# Mutations at a nanobody interface with a YCII-related protein

## The target and its site

The target was a YCII-related domain-containing protein from Jiulongibacter sediminis, possibly a single domain of it.

Target sequence: MPQYVITAHDFKDKNALKRRTEARPDHLEKAKELKDKGNFVKSAALLDENQNMNGSVMLMDFESEEELQQWLKSEPYILQKVWDKVDIAEAKIATL

Starting nanobody sequence: QVQLVESGGGSVQAGGSLRLSCAASGSTSRLFVMGWFRQAPGKEREGVAALNIVTGTTYYADSVKGRFTVSLDNAKNTVYLQMNSLKPEDTALYYCAADTLPRGSQGLEADYKYWGQGTQVTVSA

The predicted pose of the binder on its target:
Amino acid sequence: MPQYVITAHDFKDKNALKRRTEARPDHLEKAKELKDKGNFVKSAALLDENQNMNGSVMLMDFESEEELQQWLKSEPYILQKVWDKVDIAEAKIATL
Amino acid sequence: QVQLVESGGGSVQAGGSLRLSCAASGSTSRLFVMGWFRQAPGKEREGVAALNIVTGTTYYADSVKGRFTVSLDNAKNTVYLQMNSLKPEDTALYYCAADTLPRGSQGLEADYKYWGQGTQVTVSA
């Protein structure tokens, strides 16, 4: 029952926020699909000093690293070059 | 399981060029990133160049930008490092690395899951 924290930081070029904005509907749809399968727990967009989104934290629940990898290969923020660096940690998500 | 085999190392005079190859075999359909690292004697291993296989994005250490180019031949599961304008400071054992997950900032952090044995590059003044 491995759970994961994915911390991602967006590209910093002048068009990065535009790409995030354009990809976001697809990103949220993928997250809904994952939620329906029990793989999505919670997420948050990170904000810069101007209140613009520039990253993500994803709390995810996959049965294996293979399932995690399959999601990441299909993640709109990866495919559309929104996320530049991705940190992945195995985690235990508290239940409250 | 992934096996990585580097080739193309050798000796060259400063200003010269070499092309390194890294052939991947085994469960290669799951690979997400591949990268090149180097280690000179007595120094820590450092990232040189990396390629995200899923997105095509490339990353380079500042010390090699404009001189080195990483590329991929999907048909052969082979990543290349074209090294131009070589300097004596590029002398090192060069390693290929790969992972099934995206890793770290710019793909240059040495936390990759799979590693080759290395190929020596020696650049004489």

The target site combined a helical surface, from Glu65 to Leu79, with a strand from Asp84 to Ile88 and the loop residues Phe11 and Lys81. Numbering ran sequentially along each chain, without an antibody scheme.

All structures and outcomes came from computational predictions of the interface, and none was measured. Each design was made from, and compared with, the best so far, called the incumbent.

## CDR1 and CDR3 along the helices and strand

Design 1 changed arginine 30 to leucine and phenylalanine 32 to isoleucine in the binder's CDR1, and glycine 104 to valine in CDR3, and was predicted to be severely damaging. Arg30 had lain against target Glu66, Phe32 against target Leu72, Lys73 and Ile78, and Gly104 had shared a backbone hydrogen bond with target Val86. The variant could not be placed reliably, and no single mutation could be blamed.

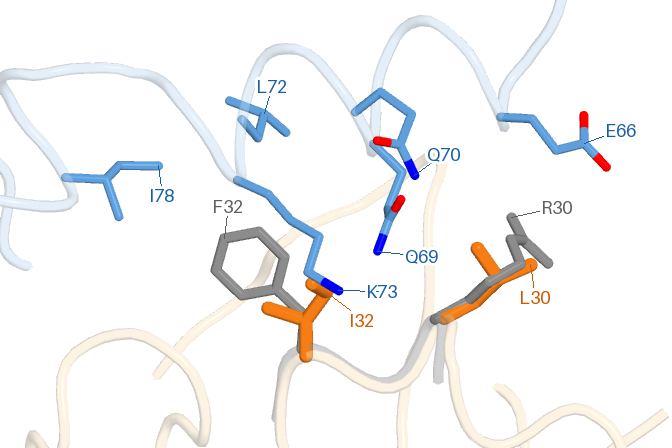
Arginine 30 to leucine and phenylalanine 32 to isoleucine, overlaid on the incumbent's pose near target Glu66, Leu72, Lys73 and Ile78, with old side chains gray, new ones orange and target residues blue. Each close-up shows one of several predicted models, with close polar atoms joined by dashes; the text goes by what most predictions agree on, which may be fewer bonds.

Design 2, proline 102 to phenylalanine in CDR3, was expected to hurt greatly. Pro102 had rested on target Leu72 and Val86, whereas the variant had no dependable binding mode. The aromatic ring may have been too large, or the loop may have needed proline's rigidity.

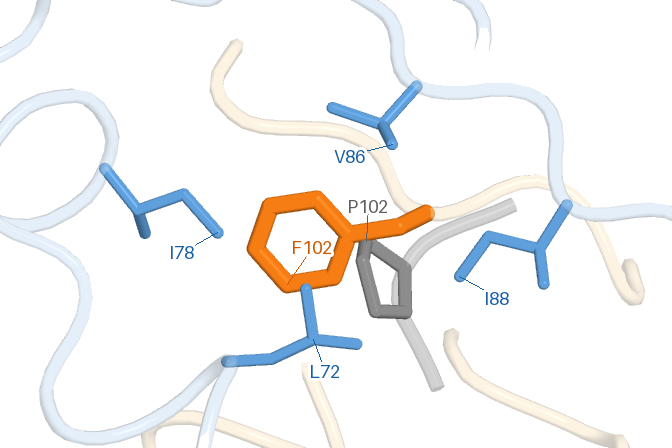
Proline 102 to phenylalanine, with target Leu72, Ile78, Val86 and Ile88.

Design 3 changed proline 102 to valine and was also predicted to be severely damaging. Valine is hydrophobic and close to proline in size, yet its placement at target Leu72 and Val86 was uncertain too. This suggested that proline's backbone constraint mattered beyond its bulk.

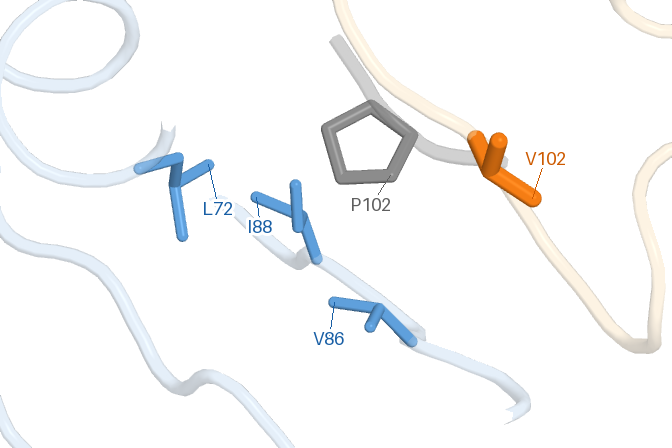
Proline 102 to valine, overlaid on the incumbent's pose beside target Leu72, Val86 and Ile88.

Design 4 combined tyrosine 59 to asparagine in CDR2 with proline 102 to tyrosine and arginine 103 to tyrosine in CDR3, and was expected to hurt badly. Tyr59 had only grazed target Phe11 and Asp84, as Arg103 had target Val86. No reliable complex emerged, for which losing the proline was plausibly enough.

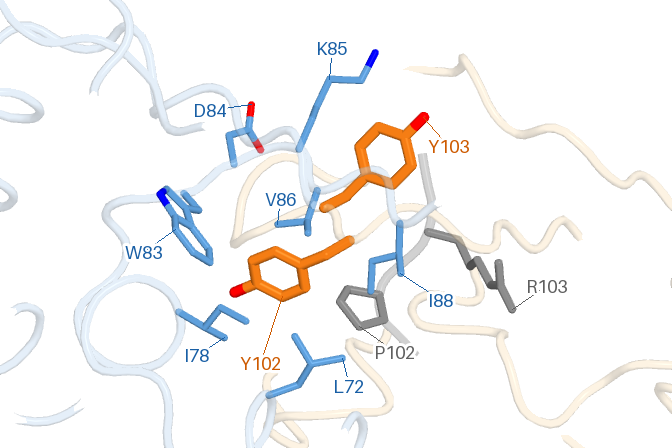
Proline 102 to tyrosine and arginine 103 to tyrosine, near target Leu72, Asp84, Lys85 and Val86.

In design 5, phenylalanine 32 to serine, tyrosine 59 to asparagine and glycine 104 to asparagine were together predicted to be highly damaging. The new contacts could not be established. Serine removed the ring that had covered target Leu72 and Ile78, and asparagine may have restricted the loop beside target Val86, but these effects were not separated.

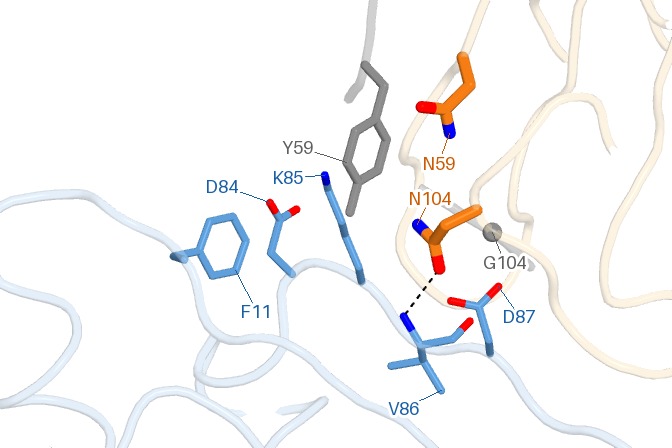
Glycine 104 to asparagine and tyrosine 59 to asparagine, with target Phe11, Asp84 and Val86.

Design 6, phenylalanine 32 to methionine with serine 105 to arginine in CDR3, was expected to hurt. Met32 reached target Gln69 and Leu72 but gave up Lys73 and Ile78. Ser105 had leaned on target Lys85, while Arg105 only brushed target Asp87. The binder shifted, and despite new contacts elsewhere, Pro102 lost its packing against target Leu72 and Val86.

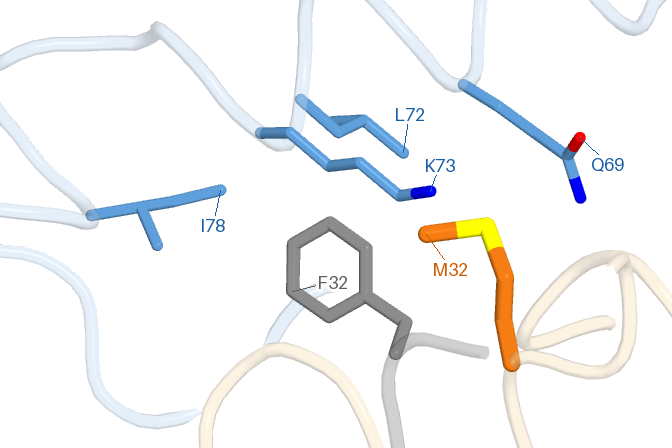
Phenylalanine 32 to methionine, among target Gln69, Leu72, Lys73 and Ile78.

## The binder loops around target Ile88, Lys73 and Lys81

Design 7 changed arginine 30 to lysine, tyrosine 59 to asparagine and, in CDR3, leucine 101 to isoleucine, and was predicted to be damaging. Lys30 lost arginine's packing on target Glu66 and backbone hydrogen bond to target Gln69, and Asn59 made no lasting contact. Leu101 had touched target Glu65, Leu68, Gln69 and Ile88, of which Ile101 kept only Ile88. Binder Arg103 gained a salt bridge to target Asp87 but approached the like charge of target Lys85.

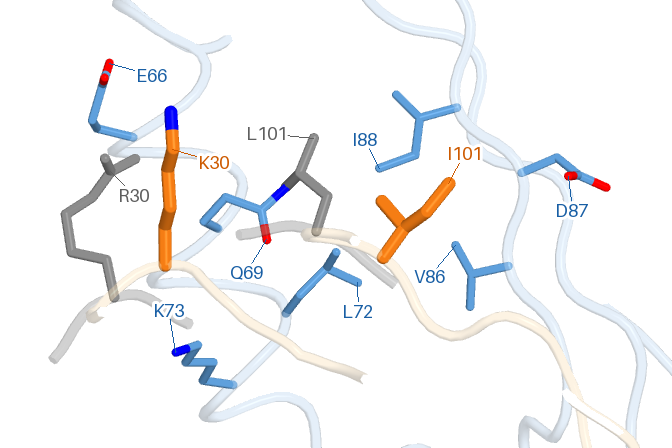
Leucine 101 to isoleucine and arginine 30 to lysine, with target Glu66, Gln69, Lys73 and Ile88.

Design 8 paired threonine 57 to valine in CDR2 with leucine 101 to isoleucine and was predicted to be advantageous. Thr57 had hardly reached target Lys81, whereas Val57, with a methyl in place of the hydroxyl, settled against target Phe11 and Lys81. Ile101 again touched only target Ile88.

Backbone hydrogen bonds formed from binder Leu31, Pro102 and Gly104 to target Lys73, Val86 and Asp84, respectively, while Arg30 left target Glu66 and Gln69. The extra nonpolar packing and strand pairing may explain the gain, though neither mutation was tested alone. Both were carried forward in the new incumbent.

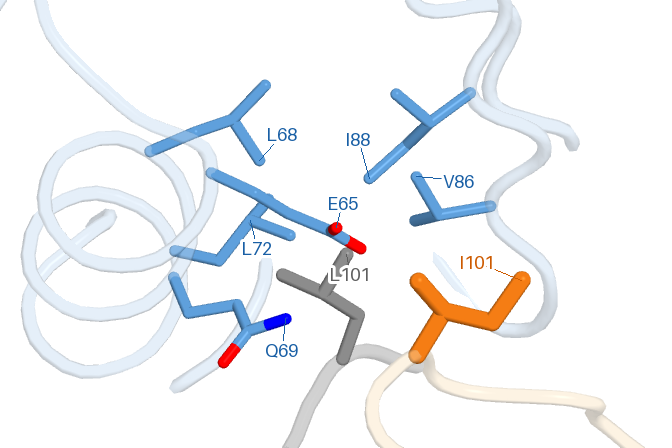
Leucine 101 to isoleucine, beside target Glu65, Leu68, Gln69 and Ile88.

Design 9 changed serine 29 to tyrosine and leucine 31 to isoleucine in CDR1, and threonine 55 to asparagine in CDR2, and was expected to help. Both CDR1 positions kept their backbone hydrogen bonds to target Lys73, and the Tyr29 ring added packing against target Glu66 and Gln69. Thr55 had rested on target Ile78; Asn55 hydrogen-bonded to that residue's backbone and lay against target Lys81, while binder Val54 took up the packing on Ile78. All three mutations entered the incumbent, their separate contributions unknown.

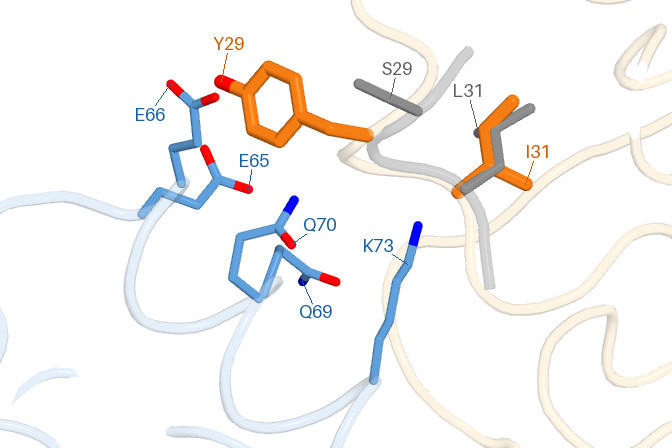
Serine 29 to tyrosine and leucine 31 to isoleucine, facing target Glu66, Gln69 and Lys73.

Design 10, asparagine 55 to glutamate, was predicted to be severely damaging. The binder adopted a different pose, in which Glu55 formed a salt bridge with target Lys73. That pairing apparently could not make up for abandoning the arrangement at target Ile78 and Lys81.

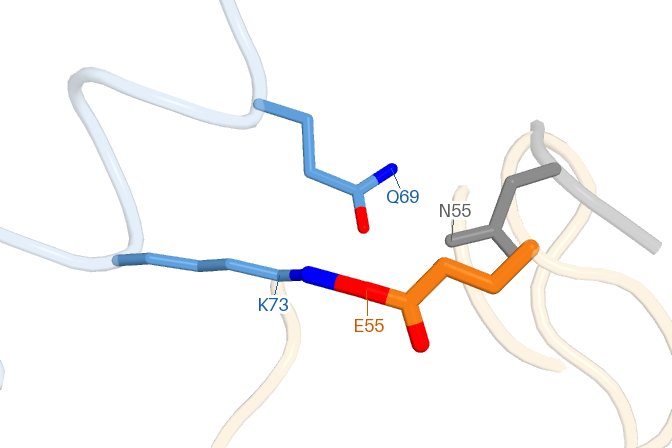
Asparagine 55 to glutamate, with the incumbent overlaid on the new pose near target Gln69 and Lys73.

## CDR3 on the strand and CDR2 at target Ile78

In design 11, glutamine 106 to aspartate in CDR3 was predicted to be advantageous. Gln106 had simply lain against target Lys85, whereas Asp106 formed a salt bridge with it, and the backbone of binder Ser105 gained a hydrogen bond to target Asp84. Charge complementarity was the likely benefit, and this design became the incumbent.

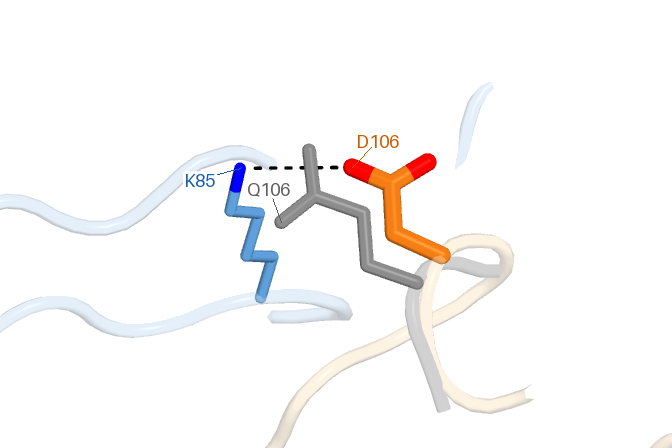
Glutamine 106 to aspartate, opposite target Lys85.

Design 12, phenylalanine 32 to tyrosine with asparagine 55 to isoleucine, was expected to hurt greatly. It yielded no trustworthy pose. Tyrosine added a hydroxyl to the ring that had sat on target Leu72 and Ile78, and isoleucine removed the amide beside the Ile78 backbone, so either could have been responsible.

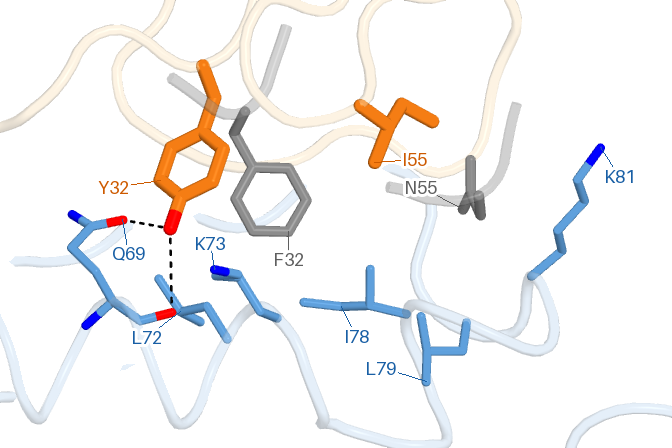
Phenylalanine 32 to tyrosine and asparagine 55 to isoleucine, with target Leu72, Lys73, Ile78 and Lys81.

Design 13 changed threonine 28 to proline in CDR1 and aspartate 106 to asparagine, and was predicted to be damaging. Binder position 28 only skimmed target Lys73 before and after. Neutral Asn106 lost the salt bridge to target Lys85, consistent with a role for charge. However, binder Tyr29 also left target Gln69, Ser105 lost its bond to target Asp84, and the proline may have contributed.

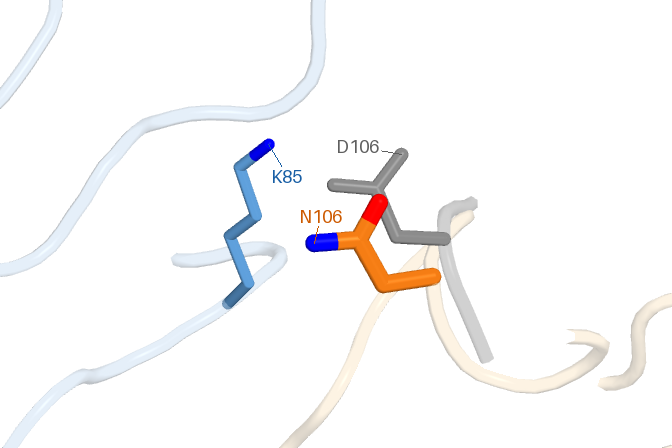
Aspartate 106 to asparagine, opposite target Lys85.

Design 14, serine 105 to tyrosine, was predicted to be tolerated, with essentially no change. Tyr105 kept the hydrogen bond to target Asp84, presumably because it came from the backbone. Added packing against target Lys85 brought no evident benefit, so the incumbent kept serine.

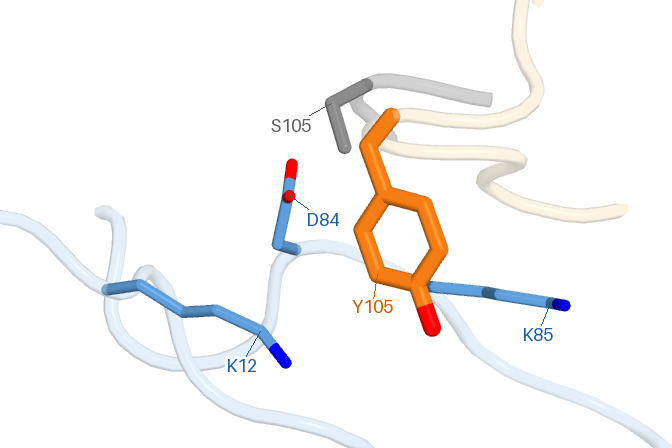
Serine 105 to tyrosine, near target Lys12, Asp84 and Lys85.

In design 15, isoleucine 101 to arginine was expected to hurt severely. Ile101 had sat against target Ile88, but Arg101 found no stable partner, suggesting that a long, charged side chain did not suit this nonpolar spot. Binder Phe32, Val57 and Tyr59 also lost contacts with target Ile78, Phe11 and Asp84, respectively.

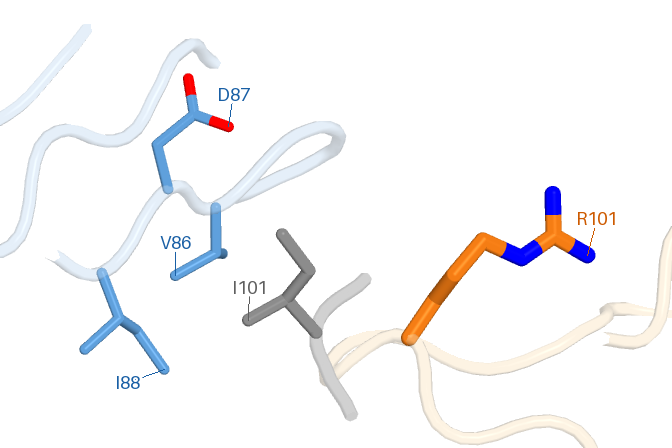
Isoleucine 101 to arginine, beside target Val86, Asp87 and Ile88.

Design 16, asparagine 55 to aspartate, was predicted to be highly damaging. The binder could no longer be positioned with confidence. Aspartate matches asparagine in shape but, like glutamate, is negatively charged and lacks a side-chain hydrogen-bond donor, which probably made it a poor partner for the backbone of target Ile78.

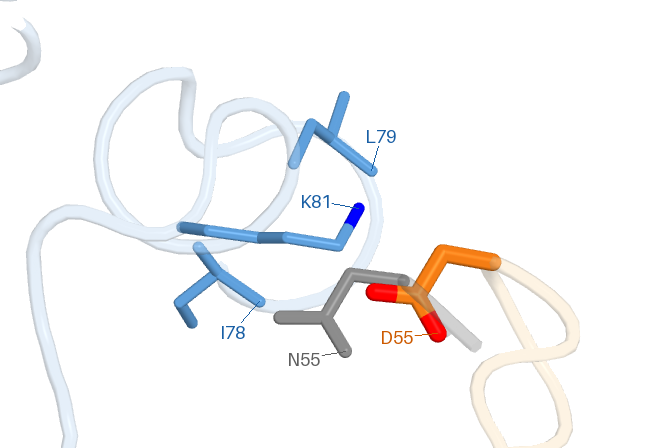
Asparagine 55 to aspartate, with target Ile78, Leu79 and Lys81.

Design 17 combined tyrosine 29 to glutamate, arginine 103 to glutamine and glycine 104 to valine, and was expected to hurt badly. Glu29 kept the backbone bond to target Lys73 but lost the ring's packing on target Glu66 and Gln69, while binder position 103 stayed peripheral. Val104 touched target Asp87 instead of pairing with target Asp84, and Pro102 lost its backbone bond to target Val86. Disrupted strand pairing was one plausible cause, and the incumbent stood.

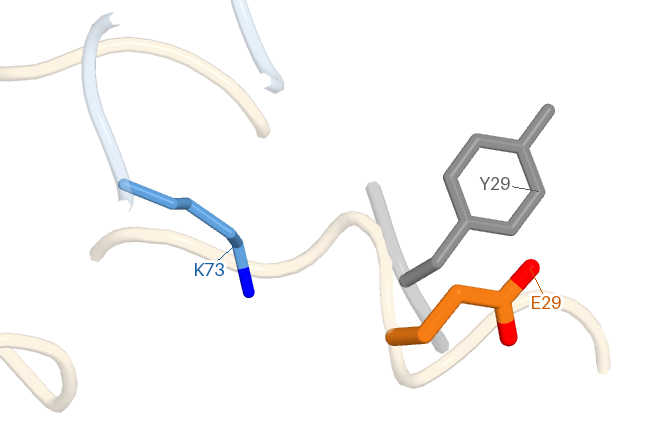
Tyrosine 29 to glutamate, with the incumbent overlaid on the new pose near target Lys73.

## The whole interface

Design 11 was the best overall, with a confidently modelled interface predicted to be far better than that of the start. It carried serine 29 to tyrosine, leucine 31 to isoleucine, threonine 55 to asparagine, threonine 57 to valine, leucine 101 to isoleucine and glutamine 106 to aspartate.

Final nanobody sequence: QVQLVESGGGSVQAGGSLRLSCAASGSTYRIFVMGWFRQAPGKEREGVAALNIVNGVTYYADSVKGRFTVSLDNAKNTVYLQMNSLKPEDTALYYCAADTIPRGSDGLEADYKYWGQGTQVTVSA

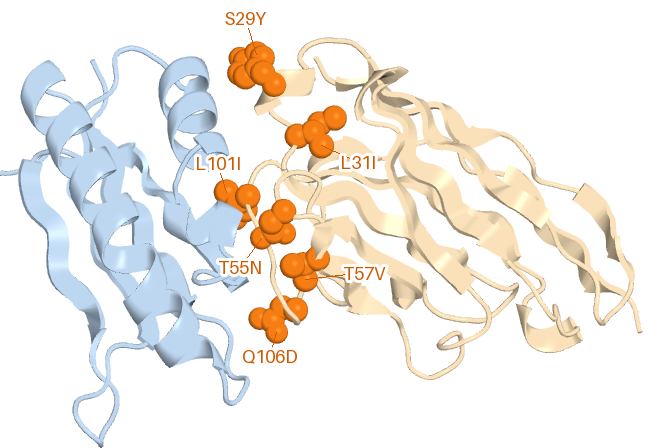
The final complex, with the target pale blue, the binder pale orange and side chains that differ from the start as orange spheres.

Along the target strand, the predictions favored a CDR3 that paired backbone to backbone through Pro102 and Gly104, with an aliphatic residue at 101 against target Ile88 and aspartate at 106 opposite target Lys85. On the helices, they favored aromatic Phe32 over target Leu72, Lys73 and Ile78, and Tyr29 against target Glu66 and Gln69. In CDR2, they favored a neutral amide at 55 for the backbone of target Ile78 and a small nonpolar residue at 57 beside target Phe11. The preferences at binder positions 29, 32, 57 and 104 rested only on combined mutations.

The predictions disfavored replacing binder Pro102, placing an acidic residue at 55 or putting arginine at 101. A new salt bridge was expected to help where it reinforced the existing pose, but did not rescue designs that gave up established packing or backbone hydrogen bonds.